The target is a putative quinol monooxygenase from Vibrio.

Target sequence: MSNINIIATLHTSAFSKESVRTAMKTVESLSRLEDGCIKYDLYEISEEFKGLPSTGGDFLVIETWKDQESLDRHAKSEHFLNLVSKFNEEELKITVQIINKLK

Starting antibody Fv, with the heavy and light chains each numbered sequentially: VH: EVQLQQSGAELVKPGASVKLSCTASGFSITDYQMHWVKQRPEKGLEWIGRIRAEHGETKYDPKFQDKATITADTSSNTAYLQLSSLTSEDTAVYYCAGQEVGGMDYWGQGTTLTVSS VL: DIQMTQSPASLSASVGETVTITCRASGNIGIYFAWYQQKQGKSPQLLVYNANKLADGVPSRFSGSGSGTQYSLKINSLQPEDFGSYYCQHSYTTPDTFGGGTKLEIK

The predicted pose of the binder on its target:
């Protein structure tokens, strides 16, 4: 079983952005302590770069998980569930891409 | 100890306005969504709306958009519900509730509003 | 708007029986789902949040389940104090709609 690589993009509102930033710093710290978490790094998405379009969103997480079991445990973790239940769909929308390195 | 204390019963005439209050103790409303819920006699619960006191953003059920105004005063740790152009349909118990995550953990005792001619 | 269809509207059962109350959402609401209990003349109280997590102090005879659009509250071994009304609610998107309620009567 190979590692699972994820890009998670967080879309916030003008009202929720700072609350989400604060909540996500906690989630980053706790996720890094999970068994099977290889990488969990939070980024803020910058403004458009020199005429290149952005995918949108406000924050991005680059994640690497040992296996599907570890990722499933993360999705059920208290710190992740508290994040998603603190904000409704209009305040925080998370989109996920599972990515594989090209050969 | 955590409490939400609501203002007392109101008896008002049709066409008037009323402002109900909900004061928190034991926690800061800045960290919460403060919700208002209507319950008419022998009826179910109706969600009116909520405020995030941290930045003052409100959301309403469209049915209440022109009836209700929710505000908060963080210095007094109090949320408010103002109801305008009162009719007999507004006769109900009104609850405030606080929600940090998942669900409304804290409920006030309710305020009975009676609108009669 | 997401509508919550709760059933049954009323239910009569004996002490010691197991009952199940259901809610159907008109769209996918994930974990943004809660159950409340309201005893006669009292404020509602949170029973279950995040679809299946018991609130503090709620007896283990209560359990919530479901995902997507279908949710259930199960009460094992009914006690006399379980008499009252039960409401489901979603909090996925505005408005945070309640179900129509279930009145549970104990014989």
């Amino acid at each position: 079983m190979s590692n699972i690589n994820i890009i998670a993009t967080l879309h916030t509102s003008a009202f929720s952005k700072e609350s989400v930033r604060t909540a996500m710093k906690t989630v980053e710290s706790l996720s890094r302590l999970e068994d099977g978490c290889i990488k969990y790094d939070l980024y803020e998405i910058s403004e458009e770069f020199k005429g290149l379009p952005s995918t949108g969103g406000d924050f991005l997480v680059i994640e690497t998980w040992k296996d599907q079991e570890s990722l499933d445990r993360h999705a059920k973790s208290e710190h992740f569930l508290n994040l998603v239940s603190k904000f409704n769909e209009e305040e925080l929308k998370i989109t996920v891409q599972i990515i594989n390195k090209l050969k | 100890e955590v409490q939400l204390q609501q203002s007392g019963a109101e008896l008002v005439k049709p066409g008037a306005s009323v402002k109900l209050s909900c004061t928190a103790s034991g926690f800061s409303i800045t960290d919460y969504q403060m919700h208002w819920v209507k319950q008419r006699p022998e009826k179910g619960l109706e969600w009116i709306g909520r405020i995030r006191a941290e930045h003052g953003e409100t959301k309403y059920d469209p049915k209440f958009q022109d009836k209700a105004t929710i505000t908060a005063d963080t210095s007094s740790n109090t949320a408010y519900l103002q109801l305008s152009s009162l009719t007999s349909e507004d006769t109900a118990v009104y609850y405030c509730a606080g929600q940090e995550v998942g669900g409304m953990d804290y409920w006030g005792q309710g305020t009975t509003l009676t609108v009669s001619s | 708007d997401i509508q919550m269809t709760q059933s049954p509207a009323s239910l009569s059962a004996s002490v010691g029986e197991t009952v199940t109350i259901t809610c159907r959402a008109s769209g996918n609401i994930g974990i943004y789902f809660a159950w409340y209990q309201q005893k006669q003349g009292k404020s509602p109280q949170l029973l279950v949040y995040n679809a299946n997590k018991l609130a503090d102090g709620v007896p283990s005879r209560f359990s919530g389940s479901g995902s997507g659009t279908q949710y259930s509250l199960k009460i094992n071994s009914l006690q006399p104090e379980d008499f009252g009304s039960y409401y489901c609610q979603h909090s996925y998107t505005t408005p945070d709609t309640f179900g129509g309620g279930t009145k549970l009567e104990i014989k």

All structures and outcomes here come from computational prediction, and none has been measured.

## Mutant 1: heavy R52Y

Heavy R52Y gives a large predicted loss against the starting design. In CDR-H2, the arginine forms a salt bridge with target E91, lies against that residue and hydrogen-bonds to the backbone of target K86. The mutant cannot be placed reliably on the target, probably because a neutral, rigid tyrosine cannot reproduce the arginine's charge and reach. The starting design remains the running best.

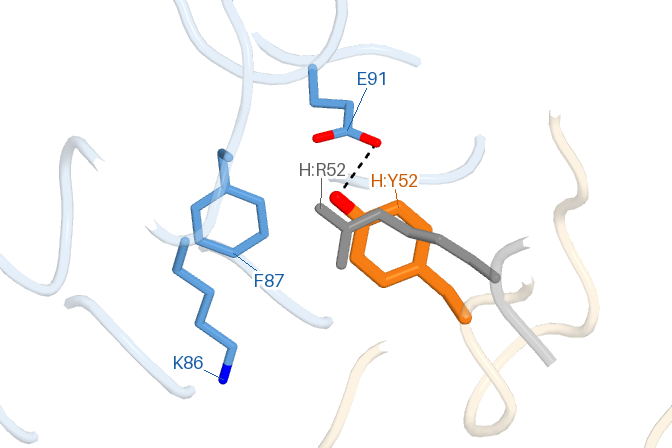
Heavy R52Y near target K86, F87 and E91, with the old side chain in gray, the new one in orange and target residues in blue. Here and below, any dashes link polar atoms that lie close in one sampled model; the discussion ignores those that don't recur across predictions.

## Mutant 2: heavy R50K and E100D

With heavy R50K and E100D, the modelled interface deteriorates sharply. R50 in CDR-H2 makes another salt bridge to target E91, while E100 in CDR-H3 only grazes target K86. Both substitutions preserve charge, yet no dependable binding geometry emerges. Lysine may be a poor substitute for arginine's broad, hydrogen-bonding tip, but the shorter aspartate could also contribute. Neither is kept.

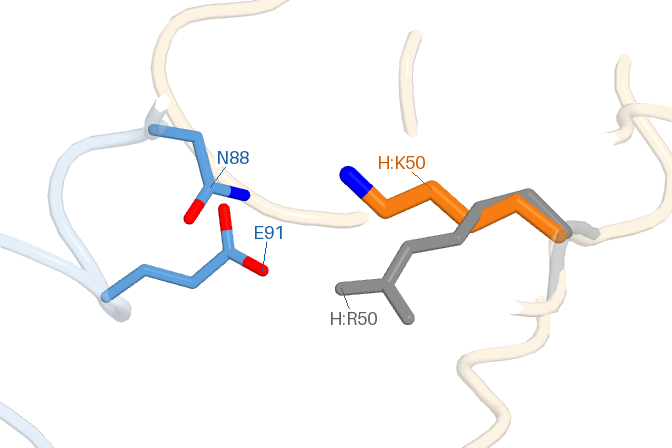
Heavy R50K, laid onto the earlier design's pose, with target N88 and E91.

## Mutant 3: heavy S28T and Q99R

Heavy S28T and Q99R together are predicted to stabilize the complex. Position 28 in CDR-H1 has no consistent target contact with either side chain. In CDR-H3, Q99 only brushes target S85, whereas the longer R99 hydrogen-bonds to its backbone. Elsewhere, light Y32 loses a hydrogen bond to the backbone of target F87.

The arginine's reach is a plausible source of the gain, although neither substitution is tested alone. Both carry forward into the new running best.

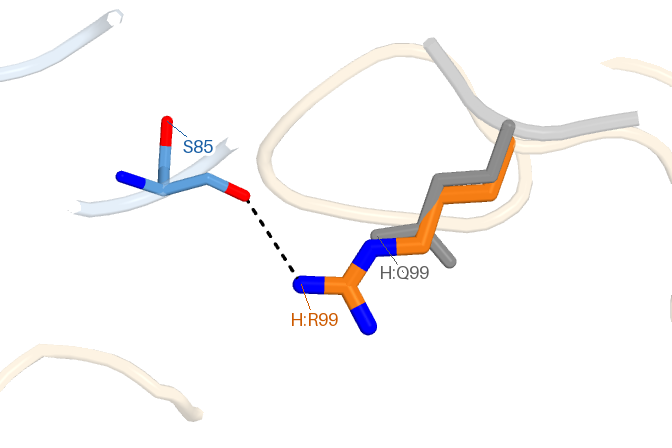
Heavy Q99R beside target S85.

## Mutant 4: light N52E

Light N52E leaves the modelled interaction essentially unchanged. Neither asparagine nor glutamate at this CDR-L2 position makes lasting contact with the target, so the added charge seems to have little to act on. The substitution is not adopted.

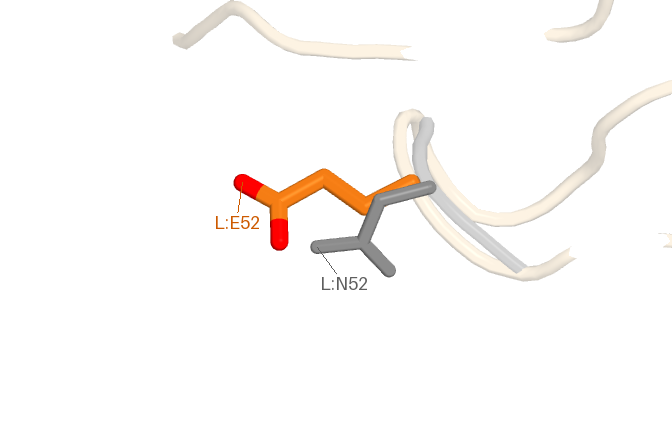
Light N52E, with no target residue close enough to be drawn.

## Mutant 5: heavy E57I and K59D, light T93Y

Combining heavy E57I, heavy K59D and light T93Y is expected to make a much weaker binder. In CDR-H2, E57 rests against target F15 near the like-charged target E91, and K59 marginally contacts target E90. T93 in CDR-L3 sits against target E89 and E90.

The mutant's placement is too uncertain to reveal new contacts. Reversing the charge at heavy 59 could repel this acidic target loop, and tyrosine might crowd it, but the effects cannot be separated. All three are dropped.

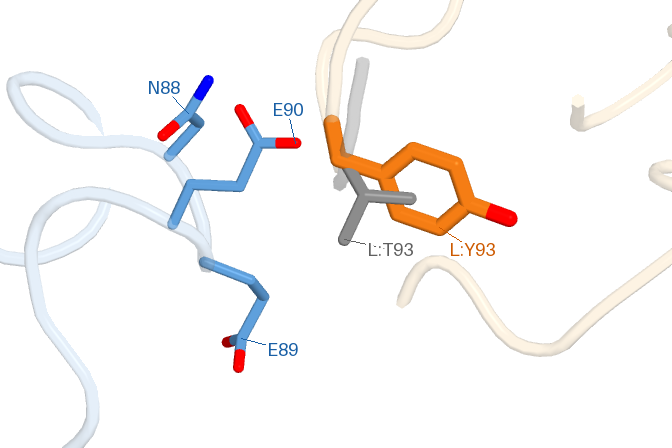
Light T93Y with target N88, E89 and E90.

## Mutant 6: heavy E57S and V101A, light Y32F

The modelled interaction gets far weaker with heavy E57S, heavy V101A and light Y32F. Before the change, E57 contacts target F15, and V101 in CDR-H3 leans on target S85 and K86. Y32 in CDR-L1 covers target V84 and hydrogen-bonds to its backbone.

Each substitution trims something away: two side chains shorten and the third loses its hydroxyl. The combined loss of contact may explain why no convincing complex forms in the prediction, though no single position can be blamed. The running best stands.

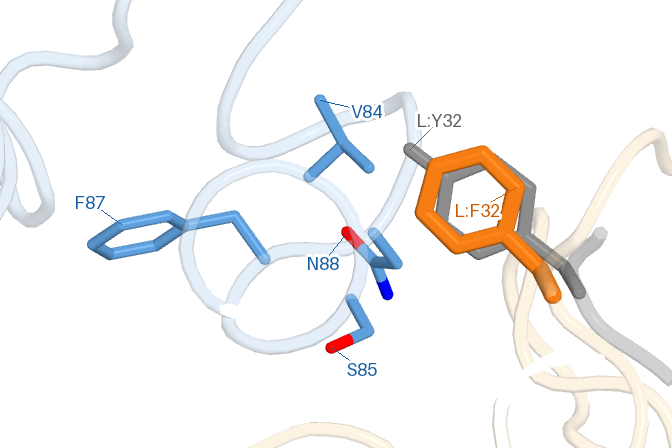
Light Y32F with target V84, S85, F87 and N88.

## Mutant 7: light I31P and Y32V

Light I31P with Y32V is predicted to destabilize the complex severely. These CDR-L1 neighbours both lie against V84 in a target helix, with Y32 also bonding to its backbone. The mutant has no trustworthy docked arrangement. Proline may distort the binder's loop, and valine lacks the reach of an aromatic ring, so either could uncover this hydrophobic spot. The pair is discarded.

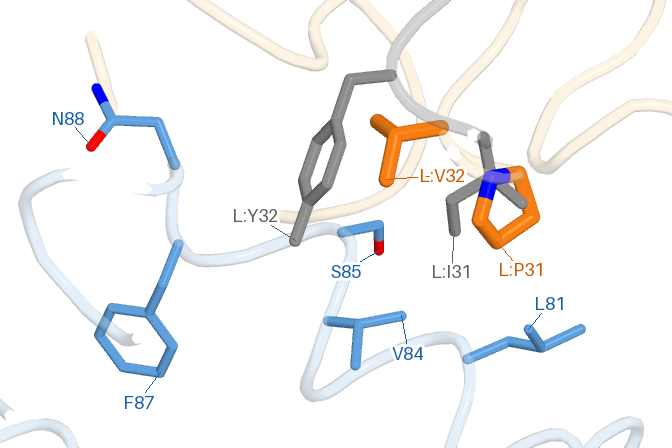
Light Y32V and I31P with target L81, V84, S85, F87 and N88.

## Mutant 8: heavy H55F

Heavy H55F brings a predicted loss. The CDR-H2 histidine both nestles against target F15 and hydrogen-bonds to its backbone, while phenylalanine only skims target F15 and S19. Heavy E54 also loses its hydrogen bond to target S19, and heavy R52 its close packing with target E91.

Phenylalanine has no ring nitrogen to make the backbone bond, which may help position the surrounding loop. An aromatic partner on the target evidently does not guarantee that a more hydrophobic ring will fit better. H55 stays.

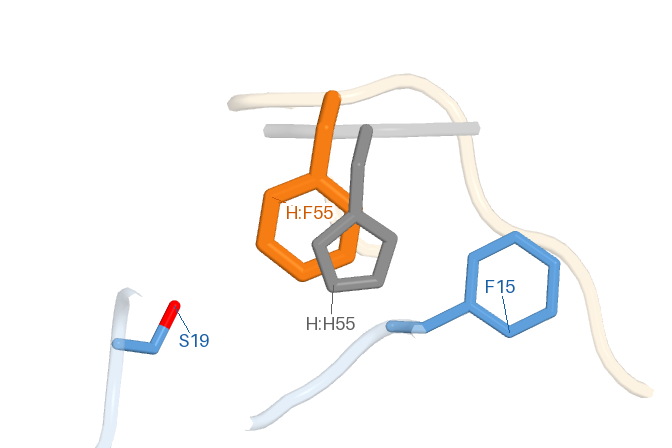
Heavy H55F beside target F15 and S19.

## Mutant 9: light S91V

The modelled interface deteriorates with light S91V. Serine and valine at this CDR-L3 position both make only glancing contact with target N88, so the direct contacts do not explain the result. Elsewhere, heavy R52 loses its packing with target E91, and light I31 with target V84. The branched valine may nudge neighbouring loops out of place, and serine is retained.

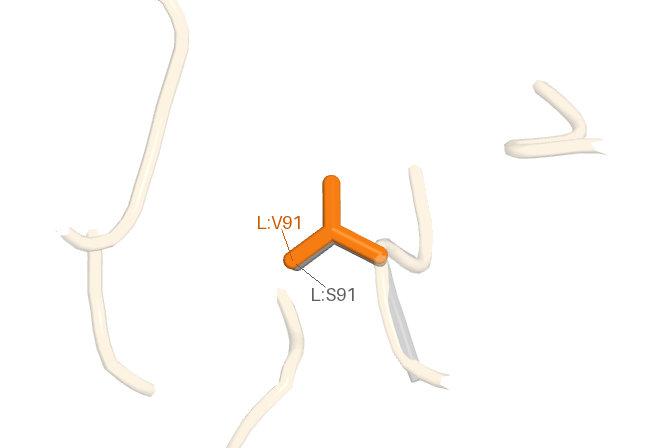
Light S91V, with no target residue near enough to appear.

## Mutant 10: heavy G102D and light Y92D

A large predicted loss follows from heavy G102D and light Y92D. G102 in CDR-H3 makes a backbone-to-backbone hydrogen bond with target S85. Y92 in CDR-L3 makes the same kind of bond with target E89 and also lies along that residue.

The prediction finds no secure fit for the mutant. Backbone bonds can still depend on side chains: replacing glycine may crowd a close approach, while aspartate at light 92 would put negative charge beside a glutamate. Neither substitution goes forward.

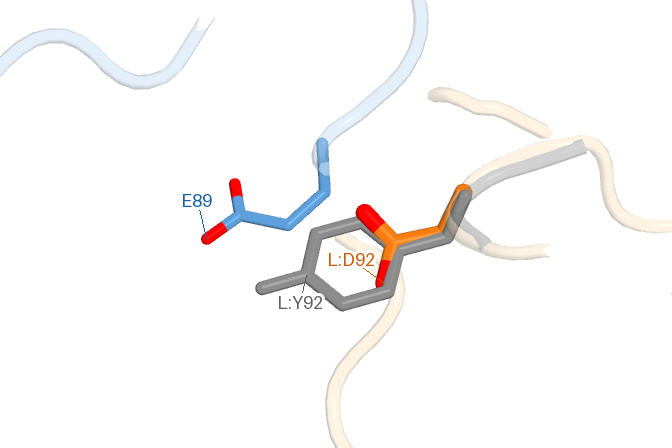
Light Y92D, overlaid on the earlier design's pose, beside target E89.

## Mutant 11: heavy E100Q and light T94R

Heavy E100Q plus light T94R makes the modelled interaction much weaker. E100 is only at the fringe of target K86, but T94 in CDR-L3 hydrogen-bonds to target E90 through both backbone and side chain. Arginine might seem a natural partner for that glutamate, yet the mutant's position on the target becomes uncertain. It may be too long for a site that suits threonine, although neutralizing heavy E100 could also matter. Both are set aside.

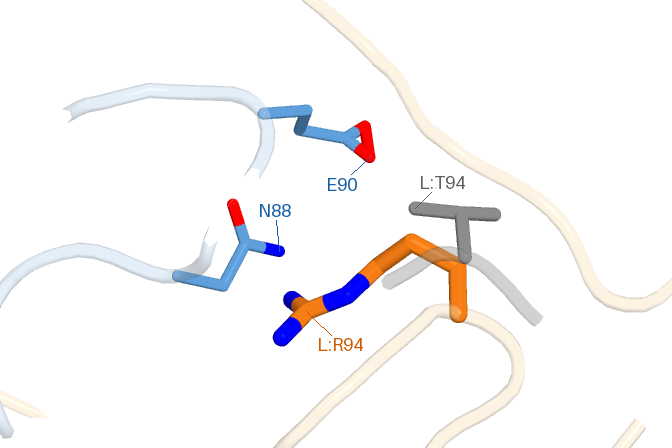
Light T94R with target N88 and E90.

## Mutant 12: heavy H55I and light T94S

The mutant carrying heavy H55I and light T94S is expected to be a weaker binder. I55 still contacts target F15 but cannot make histidine's bond to its backbone. S94 keeps the backbone bond to target E90 and loses the side-chain one, perhaps because threonine's methyl group helps orient the hydroxyl.

As with H55F, heavy E54 loses its bond to target S19 and heavy R52 its packing with target E91. That repetition suggests histidine supports its CDR-H2 neighbours, though T94S may share in the loss. The running best is unchanged.

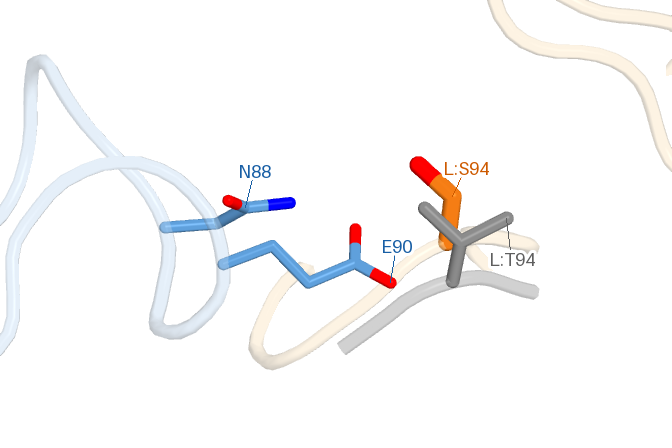
Light T94S with target N88 and E90.

## Mutant 13: heavy E57Q

With heavy E57Q, the modelled interface improves. Glutamine keeps the contact with target F15 while removing a negative charge close to target E91. The light chain also gains contacts: I31 meets target L81, Y32 meets target N88, and N50 hydrogen-bonds to target N82.

Relieving repulsion while preserving side-chain shape is the likely explanation. E57I and E57S also remove the charge, but they alter the shape and come with other substitutions, so they do not test this idea cleanly. E57Q joins the running best.

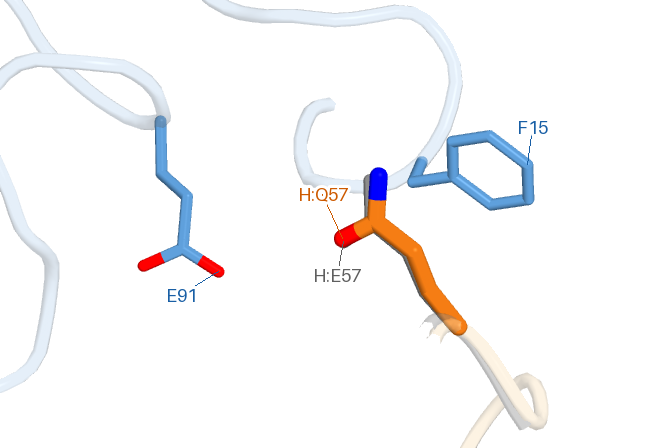
Heavy E57Q with target F15 and E91.

## Mutant 14: heavy V101P, light I31V and N50S

Heavy V101P, light I31V and light N50S together are predicted to destabilize the complex greatly. All three positions face the same target helix: V101 contacts N82 and K86, I31 contacts L81 and V84, and N50 in CDR-L2 hydrogen-bonds to N82 and S85. The mutant yields no reliable placement. Proline could reshape CDR-H3 while the two shorter side chains fall short of the helix, but their individual roles are unresolved. None is kept.

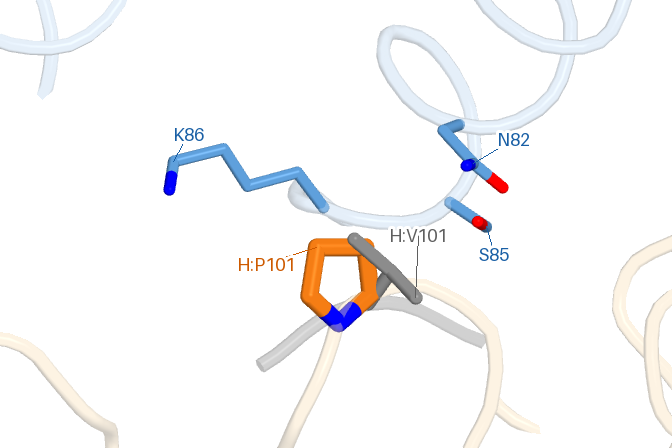
Heavy V101P, laid onto the earlier design's pose, with target N82, S85 and K86.

## Mutant 15: heavy E100N and light N50R

The modelled interaction gets weaker with heavy E100N and light N50R. Heavy 100 remains in marginal contact with target K86. Light R50 retains asparagine's bonds to target N82 and S85, adds a salt bridge to target E78, and lies against target L81 and S85. Light Y32 also regains its bond to the backbone of target F87.

However, heavy G102 loses its backbone bond to target S85, and light I31 loses contact with target L81 and V84. The bulky arginine may gain its contacts at its neighbours' expense, though E100N could contribute too. The pair is not carried forward.

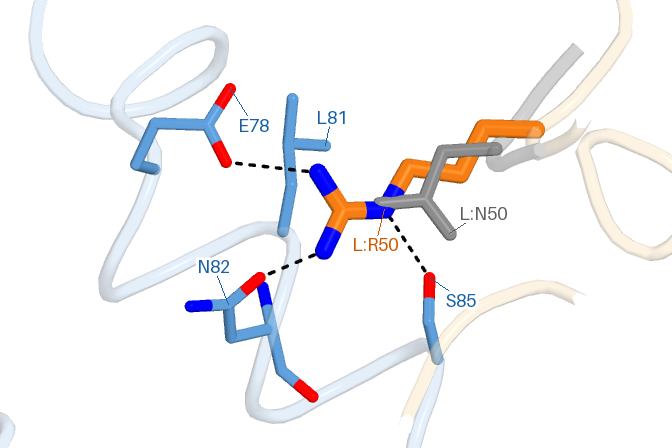
Light N50R with target E78, L81, N82 and S85.

## Mutant 16: light Y32H, N52E and T93R

Light Y32H, N52E and T93R produce a predicted gain. H32 stays against target V84 but gives up tyrosine's bond to that backbone and its contacts with target S85 and N88. Position 52 still has no persistent contact. R93 rests against target E90 without threonine's hydrogen bond.

These contacts do not explain the improvement. Arginine may complement the acidic target loop over a distance, although no salt bridge appears. N52E alone made little difference earlier, which points tentatively to the other two substitutions without separating them. All three enter the running best.

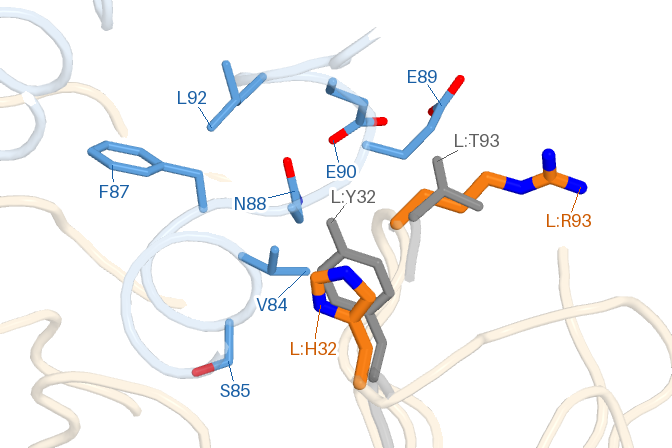
Light Y32H and T93R with target V84, S85, F87, N88, E89, E90 and L92.

## What the predictions favor

The best design overall is mutant 16, which carries heavy S28T, E57Q and Q99R with light Y32H, N52E and T93R. Its interface is confidently modelled, and it is expected to be a much stronger binder than the starting design.

Final sequence: VH: EVQLQQSGAELVKPGASVKLSCTASGFTITDYQMHWVKQRPEKGLEWIGRIRAEHGQTKYDPKFQDKATITADTSSNTAYLQLSSLTSEDTAVYYCAGREVGGMDYWGQGTTLTVSS VL: DIQMTQSPASLSASVGETVTITCRASGNIGIHFAWYQQKQGKSPQLLVYNAEKLADGVPSRFSGSGSGTQYSLKINSLQPEDFGSYYCQHSYRTPDTFGGGTKLEIK

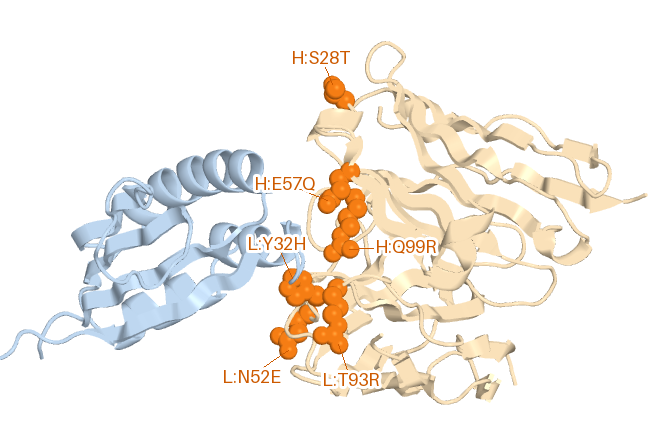
The final complex, with the target in pale blue, the binder in pale orange and side chains that differ from the start as orange spheres.

At the acidic target loop, E89 to E91, the predictions favor arginines at heavy 50 and 52 for salt bridges to E91, with neutral glutamine at heavy 57. Light Y92 and T94 supply hydrogen bonds to target E89 and E90, and light 93 accommodates arginine. Near target F15 and S19, they favor heavy H55, which combines packing with a backbone bond, alongside the hydrogen-bonding heavy E54.

Along the target helix from L81 to K86, the favored arrangement has hydrophobic light I31 and heavy V101, a ring such as histidine at light 32, polar light N50 and compact heavy G102. Heavy R99 accompanies a predicted gain, but its bond to target S85 is not among the final design's main contacts.

The predictions disfavor tyrosine at heavy 52, purely hydrophobic replacements for heavy H55, and valine at light 91. Less certainly, because the evidence comes from combined substitutions, they argue against new acids facing the acidic loop, prolines or shortened hydrophobic side chains facing the helix, and long side chains that displace neighbouring contacts.